Editing a nanobody against a PaaI family thioesterase

The target was a PaaI family thioesterase from an Alphaproteobacteria bacterium: MTTAARPAPAGYTAVFGETGFNKYVGPVWQSPDKAEFLFDVGDIHLNGGQALHGGMAMALADIVMGCSVRDALEGATAMTISLNCDLIGPARLGDRIRGEATITRRTRSIVFISCALTVEGKPILTATGIWKILGTE

The starting nanobody was: QVQLQESGGGLVQPGGSLRLSCIASGRTDSLSRMGWFRQVPGKERTFVSGIELIGDTTYYVNSVKGRFTISRDRAKNTVYLQMNSLKPEDTAVYYCAARPFLSSWRYWGQGTQVTVSS

A model of the two together, with the target as the first chain:
């Protein structure tokens, strides 16, 4: 039995490219203010216990933080140096995960960023990350 | 608790300019972003521009990129929206908004009217 696709809220746009992993896991929606991300948990994202796979939660954190960094850098590229996640609550089939990230410090070549994922206001993941801005030498 | 006070709205001709100001007071050290939304009567409030209070990264809806500039004066706890090349479709009530860290847009001003007409 397939899960019915939820529509994106008005004004949200897809942030996934049409390549490999991002295409496979399905859409991540981003709000017009660039601050909020939405993701709907489907069958392929579950672990053997019928909850969101921890690896998928971490991948979503990487997507959320990476997109936020790229948005902030408008035109510059950046690469992940460090991603540190605490998996603190479950998500289940059909849940809509809300993600957001905040840049906590930015230097000429480094972005420090934090991230939270929630379902209906309850936290499922917190994370910190470090991105290197390329081409600043 | 955070309170926001907008100013700088008014009537201007197409092609003209206005500068909006928003002064934040109260517990502002918990905020991650400030920004501007606008609302045309009978429609939902929509995002215009935002600024991160750490690092000053700016964001704009596509329809205002290149025409509007958001900035801030850290010492005065004030955020500005410089609106250039104004068009009749920019006519709206403009609201200042603020969001705490890892939260939604929680605090709102009372709004200031911008009218662009010949």
């Amino acid at each position: 039995m397939t899960t019915a696709a939820r529509p994106a809220p008005a004004g949200y746009t897809a942030v996934f490219g049409e390549t490999g992993f991002n295409k496979y896991v399905g859409p991540v929606w981003q709000s017009p203010d660039k601050a909020e991300f939405l993701f709907d948990v489907g069958d392929i994202h579950l672990n053997g216990g019928q909850a969101l796979h921890g690896g998928m939660a971490m991948a979503l954190a990487d997507i959320v933080m990476g997109c936020s960094v790229r948005d902030a850098l408008e035109g510059a590229t950046a690469m992940t140096i460090s991603l540190n996640c605490d998996l603190i609550g479950p998500a289940r089939l059909g849940d809509r995960i809300r993600g957001e990230a905040t840049i906590t410090r930015r230097t000429r070549s480094i972005v420090f960023i934090s991230c939270a994922l929630t379902v209906e206001g309850k936290p499922i993941l917190t994370a910190t990350g470090i991105w290197k801005i390329l081409g600043t030498e | 608790q955070v309170q926001l006070q907008e100013s700088g709205g008014g009537l201007v001709q197409p092609g003209g300019s206005l500068r909006l100001s928003c002064i934040a007071s109260g517990r502002t050290d918990s905020l991650s972003r400030m920004g501007w939304f606008r609302q045309v009567p009978g429609k939902e409030r929509t995002f215009v521009s935002g600024i991160e209070l750490i690092g000053d990264t700016t964001y704009y809806v596509n329809s205002v990129k290149g025409r509007f500039t958001i900035s801030r004066d850290r010492a005065k706890n004030t955020v500005y929206l410089q609106m250039n090349s104004l068009k009749p479709e920019d006519t709206a009530v403009y609201y200042c908004a603020a969001r705490p860290f890892l939260s939604s847009w929680r605090y709102w001003g009372q709004g200031t009217q911008v009218t662009v007409s010949s």

The site centered on target strands spanning Arg98 to Arg106 and including Ala116, along with a loop from Pro32 to Ala35 and the helical residues Asp71 and Ala72. The nanobody met it with its three binding loops, CDR1 to CDR3, and framework residue Phe47. Numbering runs sequentially along each chain, without an antibody scheme. All structures and binding effects here were computed, and none was measured.

Design 1 made the CDR3 edit Ser103Glu, where serine had hydrogen-bonded through its backbone to target Glu100. Predicted affinity was essentially unchanged, and the edit was not kept. Glutamate made the same bond, probably because a backbone contact depends little on the side chain.

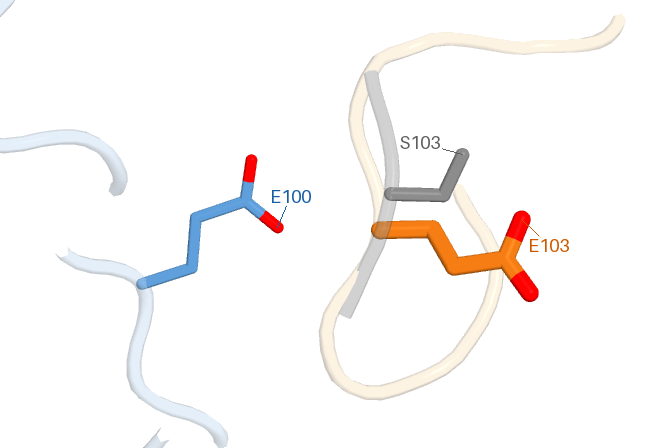
Ser103Glu beside target Glu100, with the old side chain gray, the new one orange and target residues blue. Each close-up shows one of several predicted models, with close polar atoms joined by dashes; the discussion ignores those that don't recur across predictions.

Design 2 combined Arg99Trp and Leu102Gln in CDR3. Arg99 had touched target Ala35 and formed a salt bridge with Glu100, while Leu102 had lain against target Ala116 and made a backbone hydrogen bond to Glu100. The predicted effect was strongly negative, and both edits were dropped. The model found no reliable placement for the nanobody. Losing either the positive charge or the hydrophobic side chain could have been responsible.

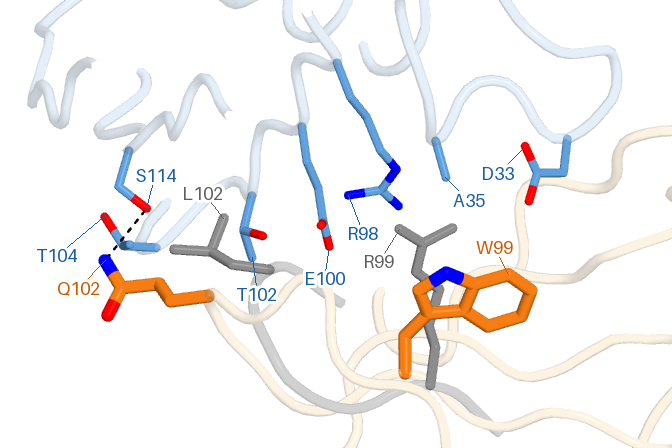
Arg99Trp and Leu102Gln, with target residues including Ala35, Arg98 and Glu100.

Design 3 brought together Ile54Thr in CDR2 with Ser103Glu and Arg106Gly in CDR3. Ile54 had rested on target Thr104, Ser103 had its backbone bond to target Glu100, and the nanobody's Arg106 had no lasting contact. Predicted affinity was higher, making this the best design so far. Thr54 now met target Thr102, Glu103 only grazed Glu100, and Gly106 remained uninvolved. The nanobody's Phe101 gained contact with target Glu100 and Ala116, and its Leu102 with Gly99. CDR3 may have settled closer to the strands, though no single edit could be credited.

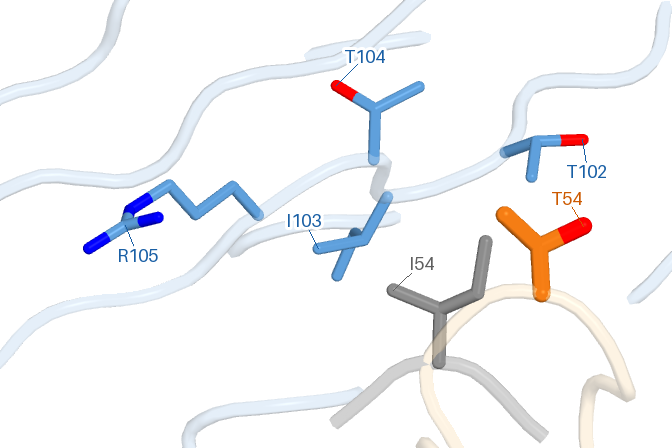
Ile54Thr beside target Thr102, Ile103, Thr104 and Arg105.

Design 4 tried Thr57Leu in CDR2, where threonine had leaned on target Ala72. The edit was predicted to impair binding and was discarded. Leucine still touched Ala72, while the nanobody's Ser32 gained a hydrogen bond to target Glu100 and its Arg99 lost a salt bridge with target Asp33. The larger side chain may have shifted the nanobody, but the contacts gave no clear explanation.

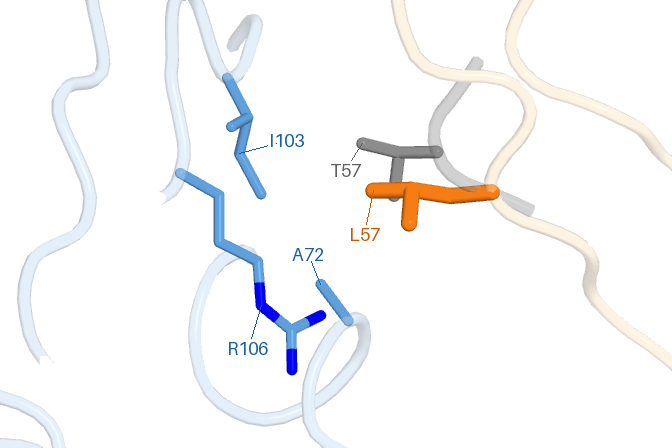
Thr57Leu with target Ala72, Ile103 and Arg106.

Design 5 introduced Glu52Met in CDR2, replacing a hydrogen-bond partner of the target's Ile103 backbone. By the model, this nanobody was more likely to bind, and it became the best design so far. Methionine lay against target Thr102 and Ile103. Elsewhere, the nanobody's Tyr59 reached target Asp71 and its Ser32 bonded to Glu100, while its Arg33 and Arg99 lost polar contacts with target Asp33. Burying a charge costs favorable interactions with water, so a flexible nonpolar side chain plausibly suited this stretch of strand better.

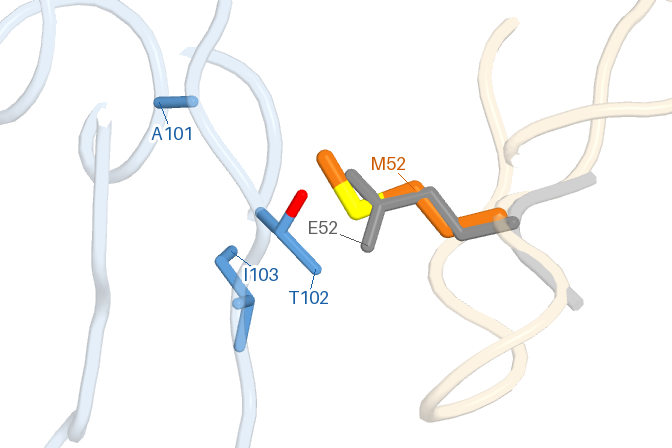
Glu52Met beside target Ala101, Thr102 and Ile103.

Design 6 paired Tyr59Glu in CDR2 with Leu102Arg. Tyr59 had contacted target Lys34 and Asp71, and Leu102 had covered target Arg98 through Glu100, making backbone hydrogen bonds to that strand. Predicted affinity fell sharply, so neither edit was retained. No trustworthy complex emerged. Glutamate near target Asp71 and arginine near target Arg98 could each have brought like charges together.

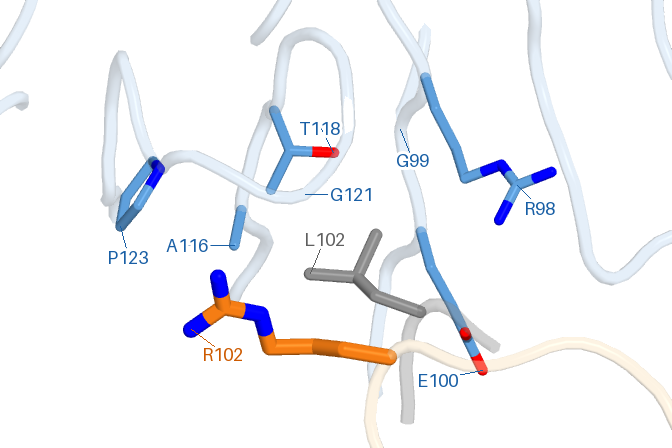
Leu102Arg laid onto the earlier design's pose, with target residues including Arg98, Gly99, Glu100 and Ala116.

Design 7 made the single edit Arg99Ser, at the residue that touched target Ala35 and paired with Glu100. It was predicted to impair binding severely and was set aside. The model could not position this nanobody with confidence. Serine is short and uncharged, so the result suggested that position 99 needed reach, positive charge or both.

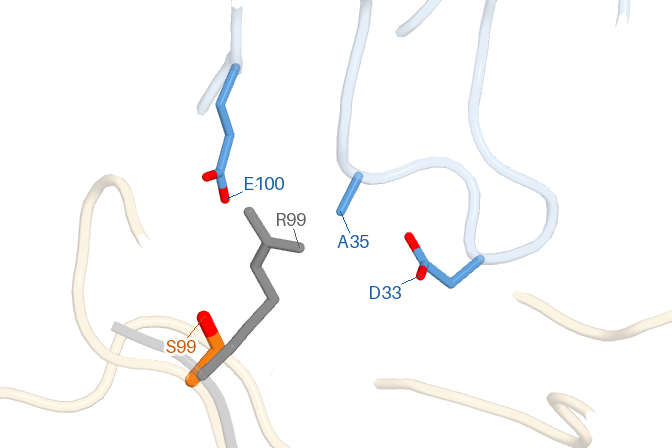
Arg99Ser laid onto the earlier design's pose, with target Asp33, Ala35 and Glu100.

Design 8 tested Tyr59Leu, exchanging the ring that had met target Lys34 and Asp71. The predicted effect was positive, and this became the best design so far. Leucine contacted target Asp71 and Ala72. Nearby, the nanobody's Thr57 moved from target Ala72 to Ile103 and its Thr54 reached Thr104, although Leu102 lost its backbone bond to target Arg98. A compact hydrophobic side chain may have let CDR2 fit more closely between helix and strand.

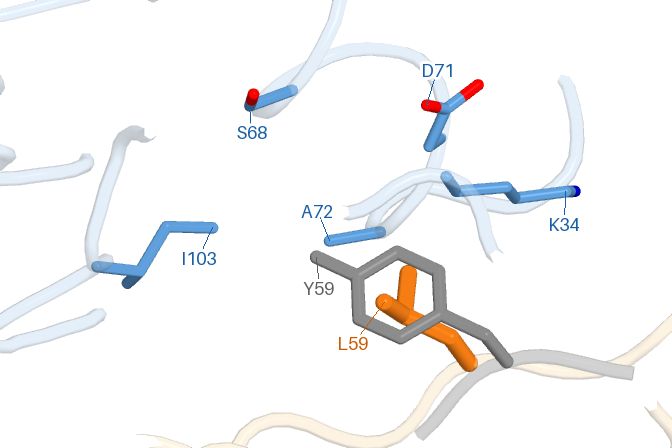
Tyr59Leu with target residues including Lys34, Asp71 and Ala72.

Design 9 joined Arg33Tyr in CDR1 to Phe101Leu in CDR3. Arg33 had touched target Ala35, formed a salt bridge with Glu100 and hydrogen-bonded to the Ala101 backbone. Phe101 had rested on target Glu100 and Ala116. The model rated this variant far less likely to bind, and it was abandoned. Its placement was too uncertain to yield contacts. The loss of a charge partner for Glu100, of a broad aromatic surface, or of both was a plausible cause.

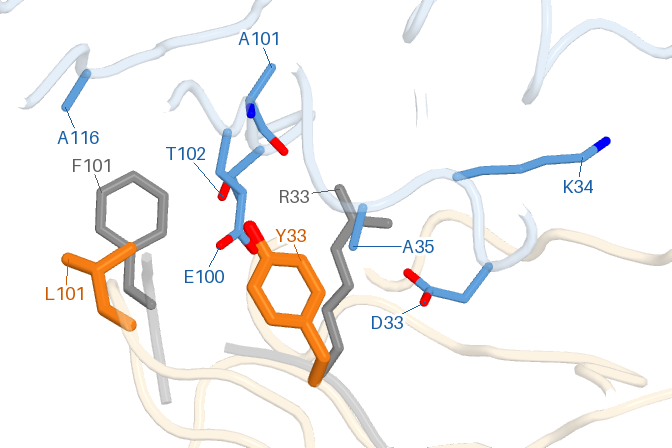
Arg33Tyr and Phe101Leu laid onto the earlier design's pose, with target residues including Ala35, Glu100, Ala101 and Ala116.

Design 10 carried Arg33Lys, Arg99Lys and Leu102Arg. Both arginines had contacted target Ala35 and paired with Glu100, and Leu102 had spanned target Arg98 through Glu100 and Ala116. Predicted affinity was much lower, and the set was dropped. Again there was no dependable complex. The lysines preserved charge, so suspicion fell on the new charge at position 102 or on the loss of arginine's hydrogen-bonding geometry.

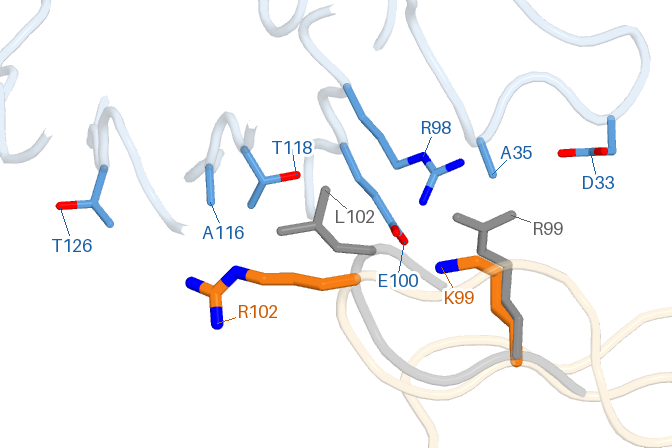
Leu102Arg and Arg99Lys laid onto the earlier design's pose, with target residues including Ala35, Arg98, Glu100 and Ala116.

Design 11 coupled Gly55Phe in CDR2 with Arg99Lys. Gly55 had only brushed target Thr104, while Arg99 had its contacts with target Ala35 and Glu100. The pair was predicted to improve binding and gave the best design so far. Phenylalanine spread across target Ile103 through Arg106, lysine preserved the Ala35 contact and the salt bridge, and the nanobody's Phe101 added target Ala101. The ring's extra buried surface was the likelier source of the gain, though the edits were not separated. Lysine's tolerance here suggested that Arg99Lys alone did not explain design 10.

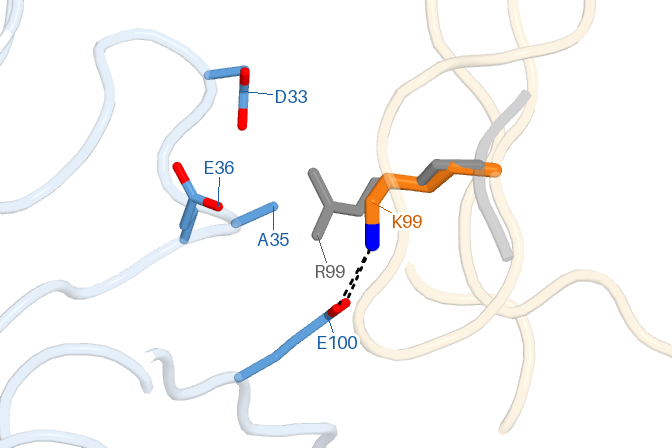
Arg99Lys with target Asp33, Ala35, Glu36 and Glu100.

Design 12 comprised Thr54Asn, Phe55Val and Leu102Arg. Thr54 had touched target Thr104, Phe55 had covered target Ile103 through Arg106, and Leu102 had lain over target Arg98 through Glu100 and Ala116. The predicted effect was strongly negative, and none was kept. Asparagine hydrogen-bonded to the target's Ile103 backbone, but valine reached only Ile103, and arginine retained just Ala116 and the backbone bond to Glu100. The nanobody's Met52 also lost target Thr102. Reduced packing in both loops probably outweighed the new bond.

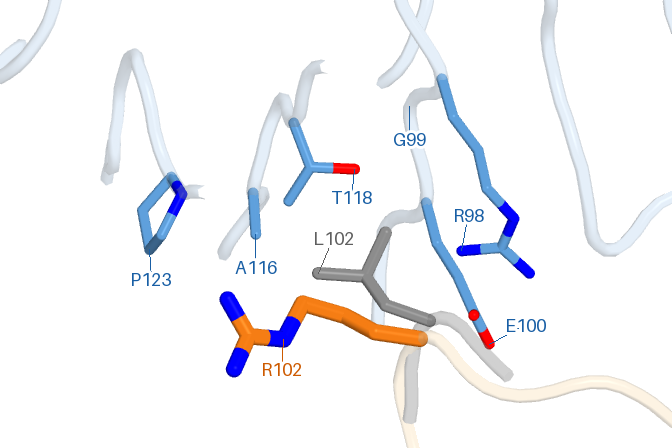
Leu102Arg with target residues including Arg98, Gly99, Glu100 and Ala116.

Design 13 made the CDR3 edit Ser104Tyr, where serine had scarcely reached target Arg98. Predicted affinity stayed about level, so serine remained. Tyrosine lay against Arg98, the nanobody's Leu102 gained target Thr118, and its Thr54 traded target Thr104 for Thr102 and a hydrogen bond to the Ile103 backbone. These added contacts brought no evident benefit, perhaps because position 104 sat at the edge of the interface.

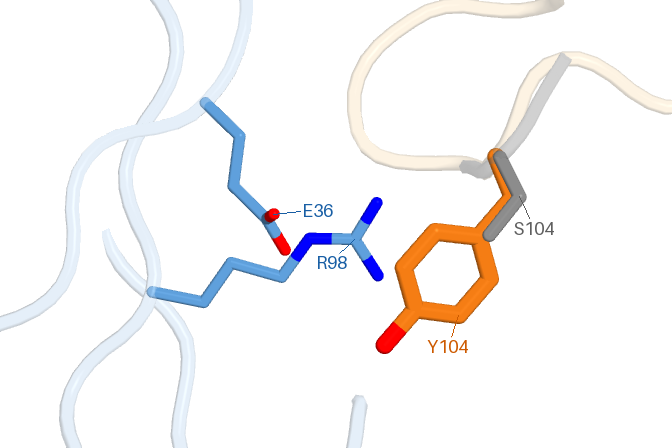
Ser104Tyr beside target Glu36 and Arg98.

Design 14 tried Phe55Pro, replacing the ring that stretched from target Ile103 to Arg106. This variant was less likely to bind, by the model, and phenylalanine stayed. Proline touched only target Thr104 and Arg105, while the nanobody's Thr54 lost target Thr104 and its Phe101 lost Ala101. Proline's smaller surface and constrained backbone could both have mattered. As a lone edit, it supported the value of phenylalanine here.

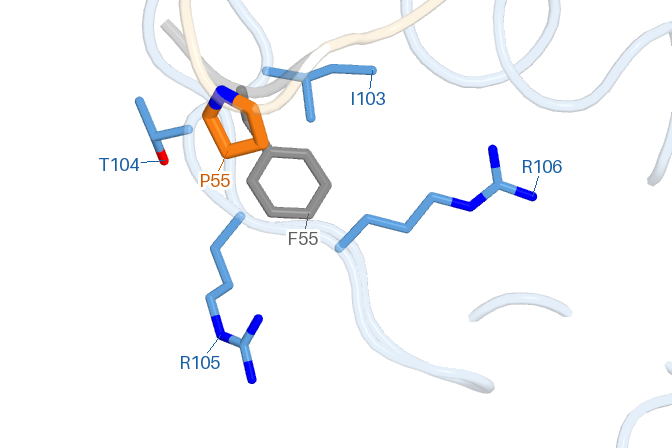
Phe55Pro with target Ile103, Thr104, Arg105 and Arg106.

Design 15 combined Leu59Trp, Phe101Ala and Ser104Asp. Leu59 had contacted target Lys34 and Asp71, Phe101 had covered target Glu100 through Thr102 plus Cys115 and Ala116, and Ser104 had grazed target Arg98. Together they were predicted to impair binding greatly and were discarded. Tryptophan kept leucine's partners, but alanine hardly reached even Glu100. Aspartate formed a salt bridge with target Arg98 while sitting near the like-charged Glu36, and the nanobody's Phe55 lost target Ile103 and Thr104. Removing the Phe101 ring seemed the likeliest cause, although it was not isolated.

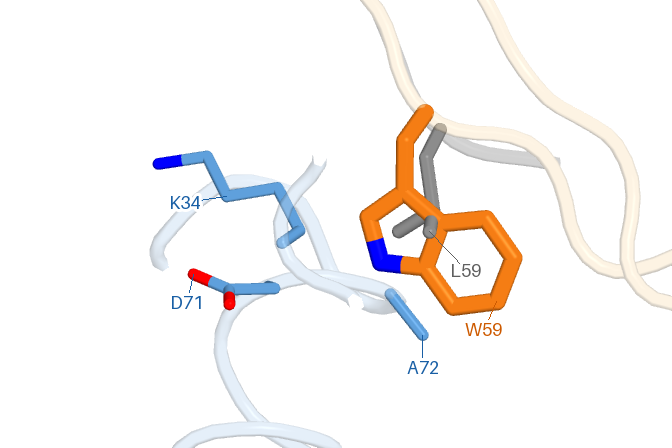
Leu59Trp with target Lys34, Asp71 and Ala72.

The best overall was design 11, with a confidently modelled interface and much higher predicted affinity than the start. It carried Glu52Met, Ile54Thr, Gly55Phe, Tyr59Leu, Arg99Lys, Ser103Glu and Arg106Gly.

Its sequence was: QVQLQESGGGLVQPGGSLRLSCIASGRTDSLSRMGWFRQVPGKERTFVSGIMLTFDTTLYVNSVKGRFTISRDRAKNTVYLQMNSLKPEDTAVYYCAAKPFLESWGYWGQGTQVTVSS

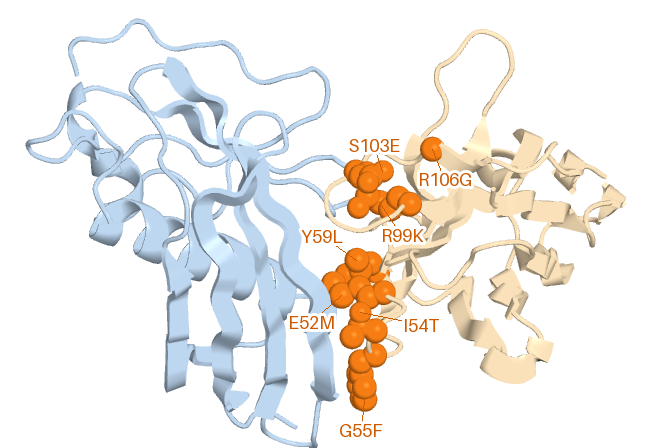
The final complex, with the target pale blue, the nanobody pale orange and side chains differing from the start as orange spheres.

The predictions favored positive side chains facing target Glu100, supplied by the nanobody's Arg33 and by arginine or lysine at 99. Along the target strands they favored hydrophobic cover: methionine at 52, a broad ring at 55, and Phe101 and Leu102 beside target Ala116. Near the target helix, threonine was preferred to leucine at 57, and leucine to tyrosine at 59. The nanobody's Phe47 and Trp105 met the target loop around Asp33 but were never varied, while Glu103 and Tyr104 each made little difference alone.

The predictions argued against a short, uncharged residue at 99 and proline at 55. Every variant that replaced Arg33, shrank Phe101 or put a polar side chain at 102 also fared far worse, though always alongside other edits. Overall, the model favored keeping the charge pairing around target Glu100 while extending nonpolar contact along the neighboring strand.